# Substitutions in a minibinder against Protein RnfH

Target, Protein RnfH: MNELIEIEVVYGRPDKQVLLSLSVPVGSTLEDCIKLSGITTHFPEIIPSEAMVGIFSRADKLSSIVKAGDRIEIYRPLTADPKEMRKLRAAKMSKK

Starting binder: SRRREREEEMIELVRRVLRRLLRRARARGIEISDDVWGLAFAYAQDLVNTGDEDVADLFEALV

All structures and effects on binding described here are computed predictions, not measurements.

## Design 1: p.Glu7Arg + p.Asp34Tyr

Q: Binder Glu7, in helix 1, rests against target Met52. Binder Asp34, in helix 2, touches target Leu19 and forms a salt bridge with Arg71, close to the target's like-charged Glu8. What happens with arginine at 7 and tyrosine at 34?

A: The design ranks far lower than the starting binder, which remains the incumbent. No reliable placement on the target emerges, so new contacts cannot be read. Losing the salt bridge may contribute, but neither substitution can be blamed alone.

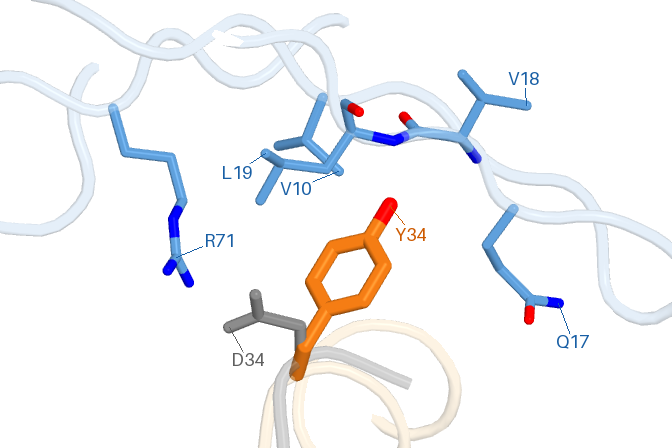
Binder p.Asp34Tyr, with the old side chain gray, the new one orange, and target Val10, Gln17, Leu19 and Arg71 blue. The close-ups each come from a single predicted structure, whose polar contacts are dashed; the text goes by what most predictions agree on, which may be fewer bonds.

## Design 2: p.Asp34Thr

Q: What if binder Asp34 alone changes, putting small, neutral threonine beside target Glu8, Leu19 and Arg71?

A: Predicted binding is far worse. Thr34 only grazes target Leu19 and Arg71, and binder Ile11 loses target Arg58. Elsewhere, binder Arg15 gains a salt bridge to target Glu73, and binder Asn49 a hydrogen bond to the backbone of target Pro77. Aspartate's attraction to Arg71 probably outweighs any repulsion from target Glu8.

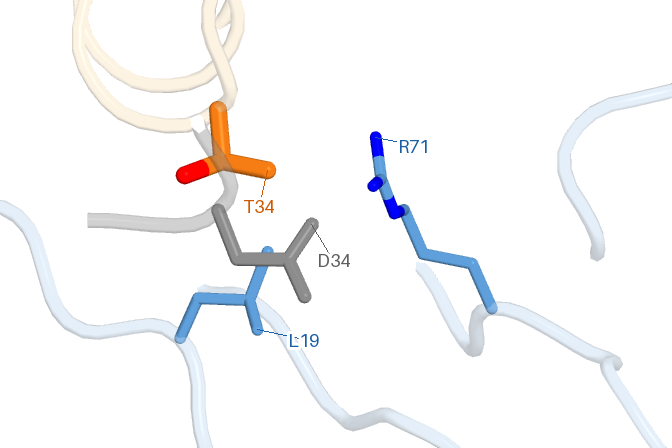
Binder p.Asp34Thr beside target Leu19 and Arg71.

## Design 3: p.Arg15Gly

Q: Binder Arg15, in helix 1, lies against target Ser57. What does glycine, with no side chain, do here?

A: It is predicted to boost binding, and this design becomes the incumbent. Gly15 hardly reaches Ser57, which now meets binder Ile11. Glycine usually costs helix stability, but removing a long, positive side chain may let this helix settle more comfortably against the target loop.

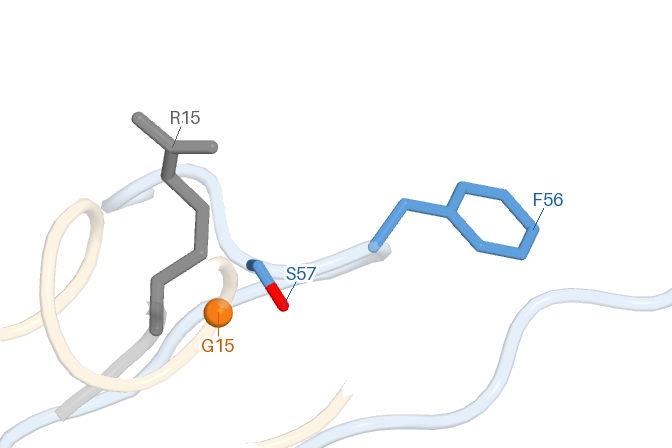
Binder p.Arg15Gly beside target Phe56 and Ser57.

## Design 4: p.Arg4Glu

Q: In the incumbent, binder Arg4 hydrogen-bonds from helix 1 to the backbone of target Asp60. What follows from reversing its charge?

A: The rank is about the same, and the incumbent stays. Glu4 has no steady target contact, and binder Asp52 loses a salt bridge to target Lys92. Both lost interactions seem dispensable, perhaps because water can satisfy these polar groups equally well.

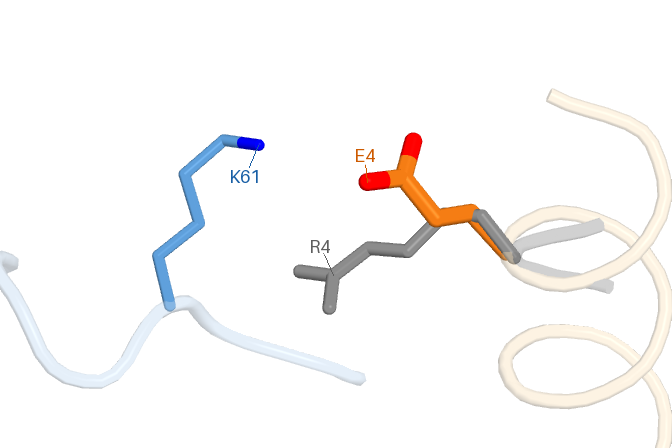
Binder p.Arg4Glu near target Lys61, with the old binder superposed on the new pose.

## Design 5: p.Ile11Thr + p.Asp46Gly

Q: Binder Ile11, in helix 1, sits among target Met52, Ser57, Arg58, Ala59 and Tyr75. Binder Asp46, in helix 2, touches target Pro14 and pairs with Arg76. How do threonine and glycine compare?

A: The pair is expected to reduce affinity greatly. Thr11 keeps only target Ala59 and Tyr75, Gly46 just brushes target Arg76 and Met85, and binder Met10 picks up target Met52. A smaller, polar residue plausibly underfills the site at 11, although glycine could also loosen helix 2.

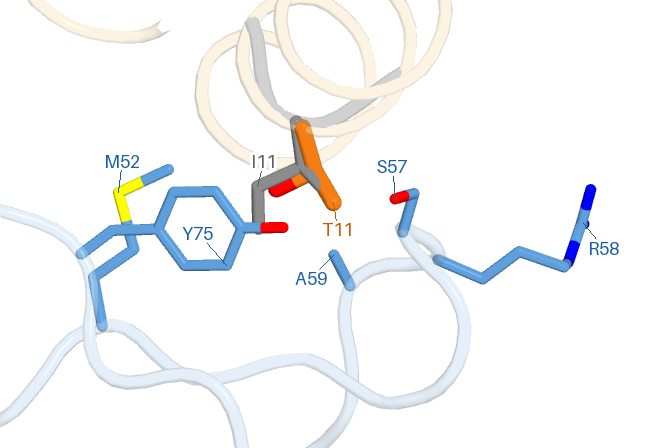
Binder p.Ile11Thr among target Met52, Ser57, Arg58, Ala59 and Tyr75, with the old binder superposed on the new pose.

## Design 6: p.Leu39Arg

Q: Binder Leu39, in helix 2, leans on target Gln17. How does arginine fare beside this polar neighbour?

A: It is inferior by the score. Arg39 scarcely meets Gln17, and the binder shifts, bringing its Met10 onto target Met52 and its Trp37 onto target Glu73. Arginine finds no acidic partner, but the contacts offer no clear explanation for the drop.

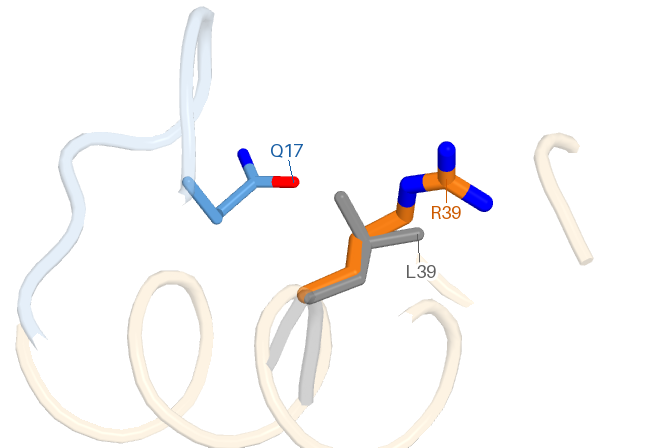
Binder p.Leu39Arg beside target Gln17, with the old binder superposed on the new pose.

## Design 7: p.Tyr43Phe + p.Gly51Met

Q: Binder Tyr43, in helix 2, rests on target Pro14, while binder Gly51, in a loop, skims target Met85 and Arg89. What comes of removing the hydroxyl at 43 and adding a side chain at 51?

A: This design ranks far lower. Phe43 has no lasting target contact, Met51 only grazes Arg89, and the salt bridge from binder Asp52 to target Lys92 disappears. The loop may need glycine's backbone freedom, though the pair does not isolate that effect.

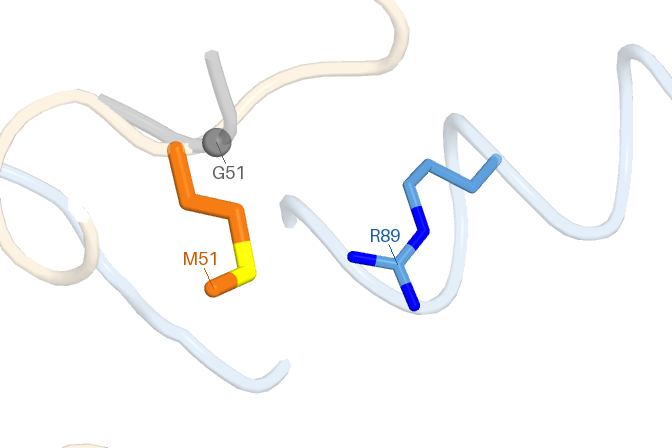
Binder p.Gly51Met near target Arg89.

## Design 8: p.Gly38Leu + p.Phe41Ile

Q: In helix 2, binder Gly38 lightly touches target Gln17, and binder Phe41 covers target Val10, Glu73, Ile74 and Tyr75. What if 38 grows to leucine while 41 shrinks to isoleucine?

A: The design is predicted to bind worse. Leu38 reaches target Val10, Gln17 and Leu19, but Ile41 retains only Glu73 and Tyr75. Binder Trp37 gains target Glu73, while binder Ala42 leaves target Gly12. Isoleucine probably covers the strands less well than a flat ring, and leucine may prop the helix away.

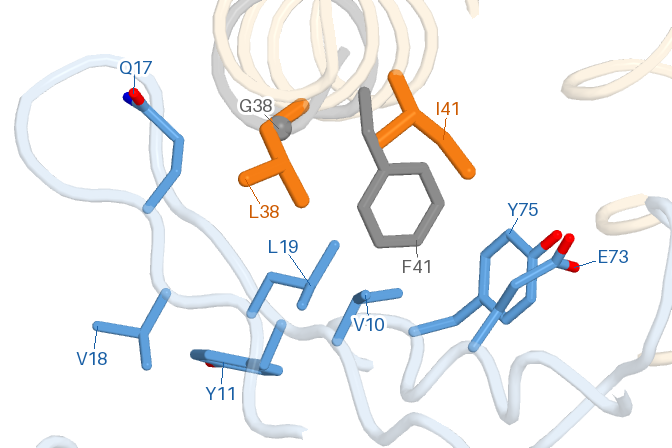
Binder p.Gly38Leu + p.Phe41Ile against target Val10, Gln17, Leu19, Glu73 and Tyr75.

## Design 9: p.Met10Phe + p.Asn49Leu

Q: Binder Met10, in helix 1, contacts target Leu78. Binder Asn49, late in helix 2, skims target Pro77, Leu78, Thr79, Ala80 and Met85. What do phenylalanine and leucine bring?

A: Together they are expected to enhance affinity, and both join Gly15 in the new incumbent. Phe10 spans target Met52, Tyr75 and Leu78, and Leu49 lies along target Arg76. The broader nonpolar contact apparently outweighs a lost backbone hydrogen bond between binder Ala42 and Arg76, though each substitution's share is unclear.

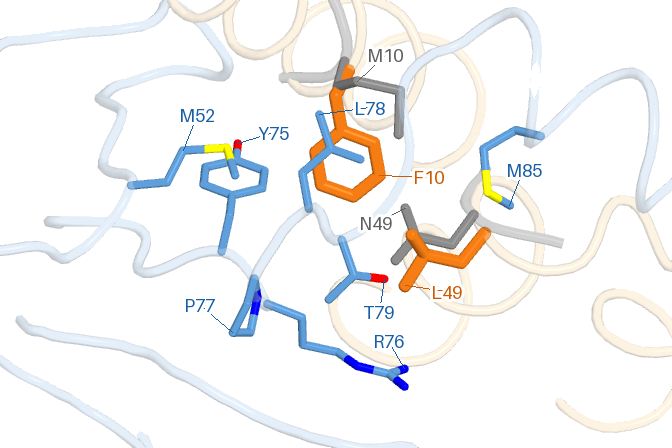
Binder p.Met10Phe + p.Asn49Leu with target Met52, Tyr75, Arg76 and Leu78.

## Design 10: p.Phe10Leu

Q: Binder Phe10 now touches target Met52, Tyr75 and Leu78. How does leucine, also hydrophobic, compare?

A: Leucine is predicted to diminish binding. It reaches only Leu78, as methionine does in the previous incumbent. Hydrophobicity alone seems insufficient: the ring probably supplies the breadth needed to join these target side chains into one cluster.

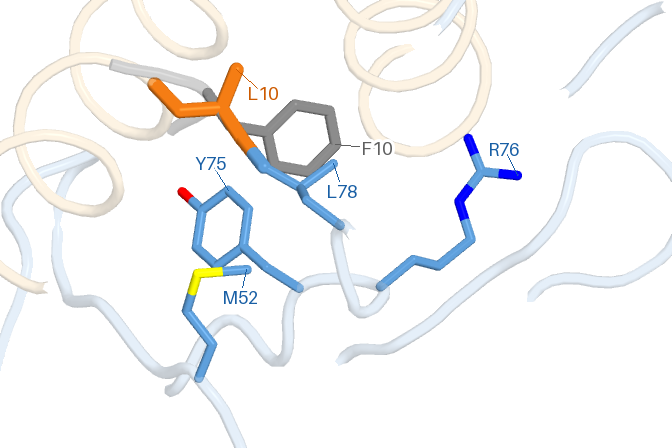
Binder p.Phe10Leu near target Met52, Tyr75, Arg76 and Leu78.

## Design 11: p.Leu49Ile

Q: Binder Leu49 lies along target Arg76. What changes with its isomer, isoleucine?

A: The two are about equal by the score, so Leu49 stays. Ile49 makes only faint contact with Arg76, suggesting that a snug fit here matters little.

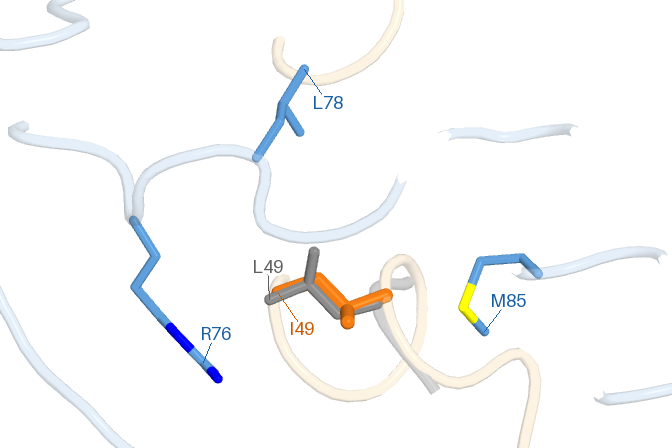
Binder p.Leu49Ile near target Arg76, Leu78 and Met85.

## Design 12: p.Tyr43Phe

Q: Binder Tyr43 still rests on target Pro14. What happens when removing its hydroxyl is the only change?

A: Predicted binding is essentially unchanged, and the incumbent keeps tyrosine. Phe43 holds the contact with Pro14, so the ring appears sufficient. This casts suspicion on p.Gly51Met in design 7, although that design starts from a different incumbent.

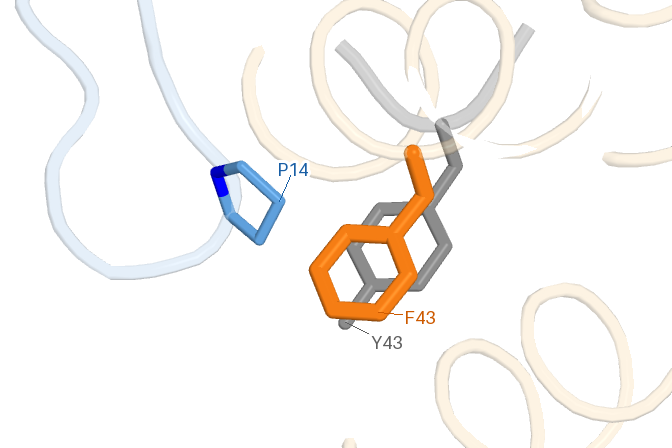
Binder p.Tyr43Phe beside target Pro14.

## Design 13: p.Gln45Trp + p.Thr50Gln

Q: In helix 2, binder Gln45 touches target Tyr75 and hydrogen-bonds to the backbone of Arg76, while binder Thr50 brushes target Met85 and Arg89. How do tryptophan and glutamine fare?

A: They are far inferior by the score. Trp45 keeps the hydrogen bond but rests on Arg76 instead of Tyr75, and Gln50 finds no steady partner. The pose shifts: binder Ala42 regains its backbone bond to Arg76, while binder Phe10 loses Tyr75. Tryptophan's bulk may disturb the cluster around that tyrosine, though Gln50 could contribute too.

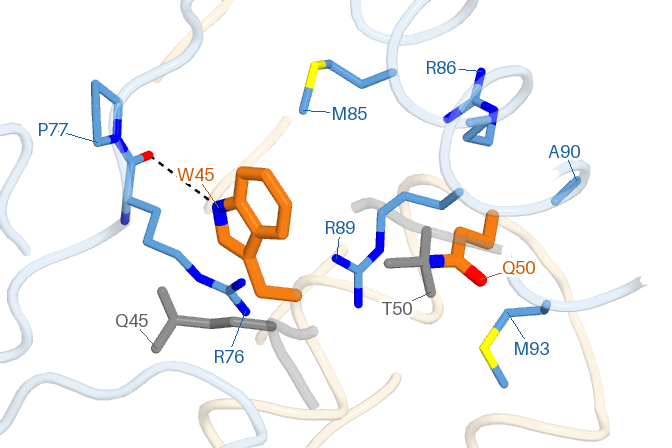
Binder p.Gln45Trp + p.Thr50Gln near target Arg76, Pro77, Met85 and Arg89.

## Design 14: p.Ala42Arg

Q: Binder Ala42, midway along helix 2, sits against target Gly12 and Arg13. What does a long, charged side chain do here?

A: It is predicted to diminish binding sharply. Arg42 touches target Arg13, Pro14, Lys16 and Gln17, and hydrogen-bonds to Gln17 and the backbone of target Asp15. However, it no longer meets Gly12, and binder Tyr43 loses Pro14. The added contacts probably cannot repay crowding a close fit and placing positive charge near Arg13 and Lys16.

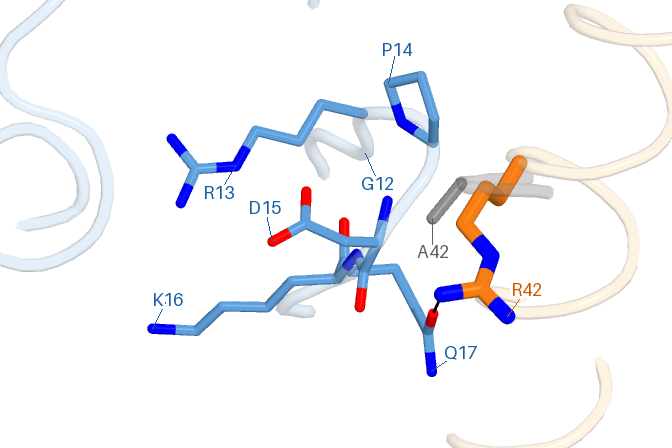
Binder p.Ala42Arg beside the target stretch from Gly12 to Gln17.

## Design 15: p.Arg6Leu

Q: Binder Arg6, early in helix 1, just reaches target Leu78. What is the effect of making it leucine?

A: The design ranks about level with the incumbent and is not carried forward. Leu6 settles against target Met85, a sensible hydrophobic pairing that may be too peripheral to matter.

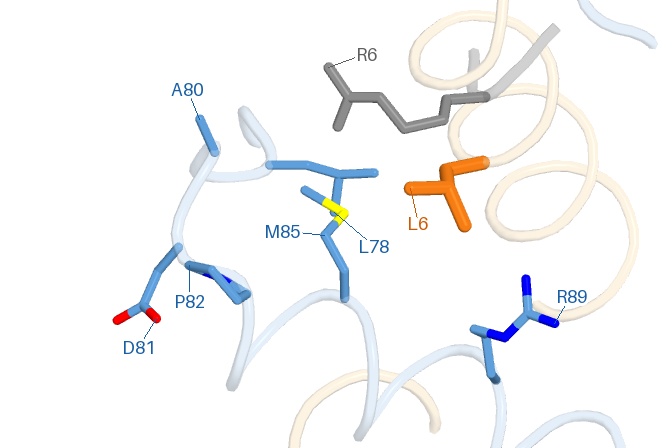
Binder p.Arg6Leu near target Leu78, Pro82 and Met85.

## Design 16: p.Asp34Thr + p.Leu39Arg

Q: Binder Asp34 still touches target Leu19 and pairs with Arg71, while binder Leu39 now skims target Pro14 and Gln17. How do threonine and arginine behave together on this incumbent?

A: The combination is predicted to bind worse. Thr34 keeps Leu19 without the salt bridge, and Arg39 lies against Gln17. Each substitution also ranks lower alone on an earlier incumbent, and the missing charge pair is again a likely cost.

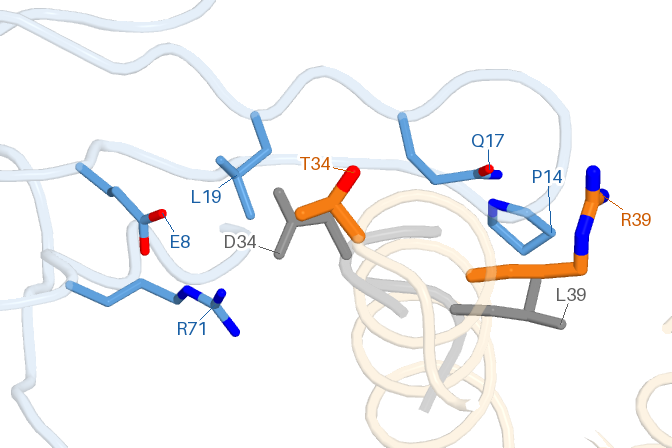
Binder p.Asp34Thr + p.Leu39Arg with target Glu8, Pro14, Gln17, Leu19 and Arg71.

## Design 17: p.Asp46Tyr

Q: Binder Asp46 contacts target Pro14 and forms a salt bridge with target Arg76. What if tyrosine takes its place?

A: Expected affinity stays about the same, and Asp46 remains. Tyr46 keeps Pro14 but gives up the salt bridge, so either that bridge adds little or the ring compensates. In design 5, the lost charge alone is therefore an unlikely explanation.

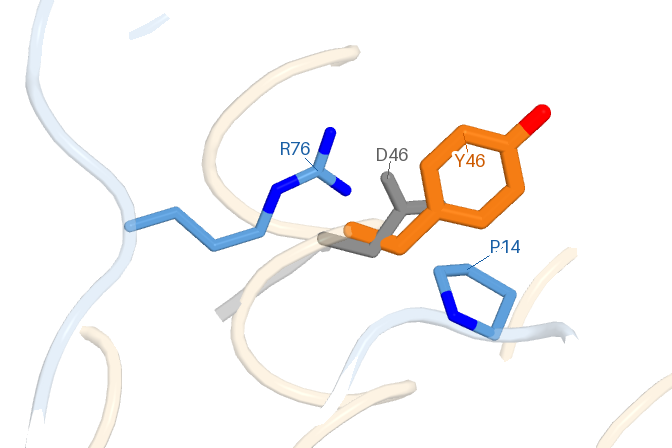
Binder p.Asp46Tyr beside target Pro14 and Arg76.

## Design 18: p.Gly38Asp

Q: Binder Gly38 makes only glancing contact with target Gln17. What does aspartate do in this spot?

A: The design ranks lower. Asp38 touches target Leu19 and forms a salt bridge with target Arg71. Binder Ala42 trades target Gly12 for Pro14 and a backbone bond to Arg76, while binder Ile11 loses target Met52 and binder Phe41 loses target Ile74. As in design 8, a side chain at 38 seems to win local contacts by disturbing the wider fit.

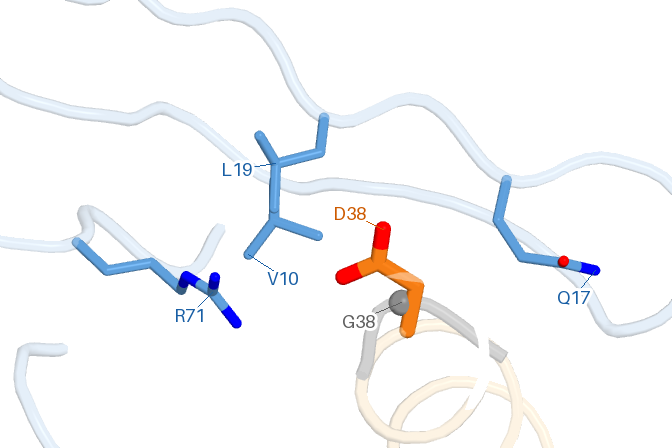
Binder p.Gly38Asp near target Val10, Gln17, Leu19 and Arg71.

## The resulting binder

The best overall is design 9, carrying p.Met10Phe + p.Arg15Gly + p.Asn49Leu. It ranks far higher than the starting binder, and its interface is predicted with confidence.

Final sequence: SRRREREEEFIELVGRVLRRLLRRARARGIEISDDVWGLAFAYAQDLVLTGDEDVADLFEALV

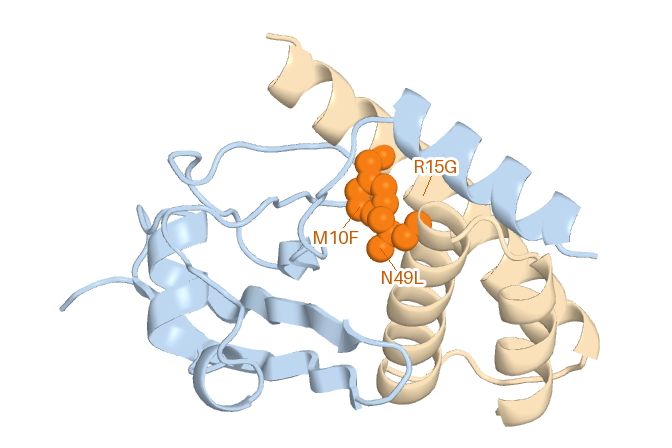
The whole final complex, with the target pale blue, the binder pale orange and the side chains that differ from the start as orange spheres.

## What RnfH asks of a binder

The predictions favor a well-filled, largely nonpolar cluster around target Tyr75, formed by binder Phe10, Ile11, Val14 and Phe41, with binder Gln45 adding a hydrogen bond to the target backbone. An aromatic ring at 10 is directly favored over leucine. Support for Ile11, Phe41 and Gln45 comes from paired substitutions, while binder Val14 and Trp37 make contacts but are never varied.

Along helix 2, the predictions favor aspartate at 34, facing target Arg71, and very small residues at 38 and 42, where the helix approaches the target's strands. Glycine is preferred to arginine at binder position 15, leucine is preferred to arginine at 39, and the loop glycine at 51 is probably worth keeping. Binder positions 4, 6, 43, 46 and 49 each tolerate the single substitution tried.

The changes to avoid, by these predictions, are removing the charge at 34, shrinking the hydrophobic cluster, and adding bulk at 38, 42 or possibly 45, even when the new side chain offers a salt bridge or hydrogen bond of its own.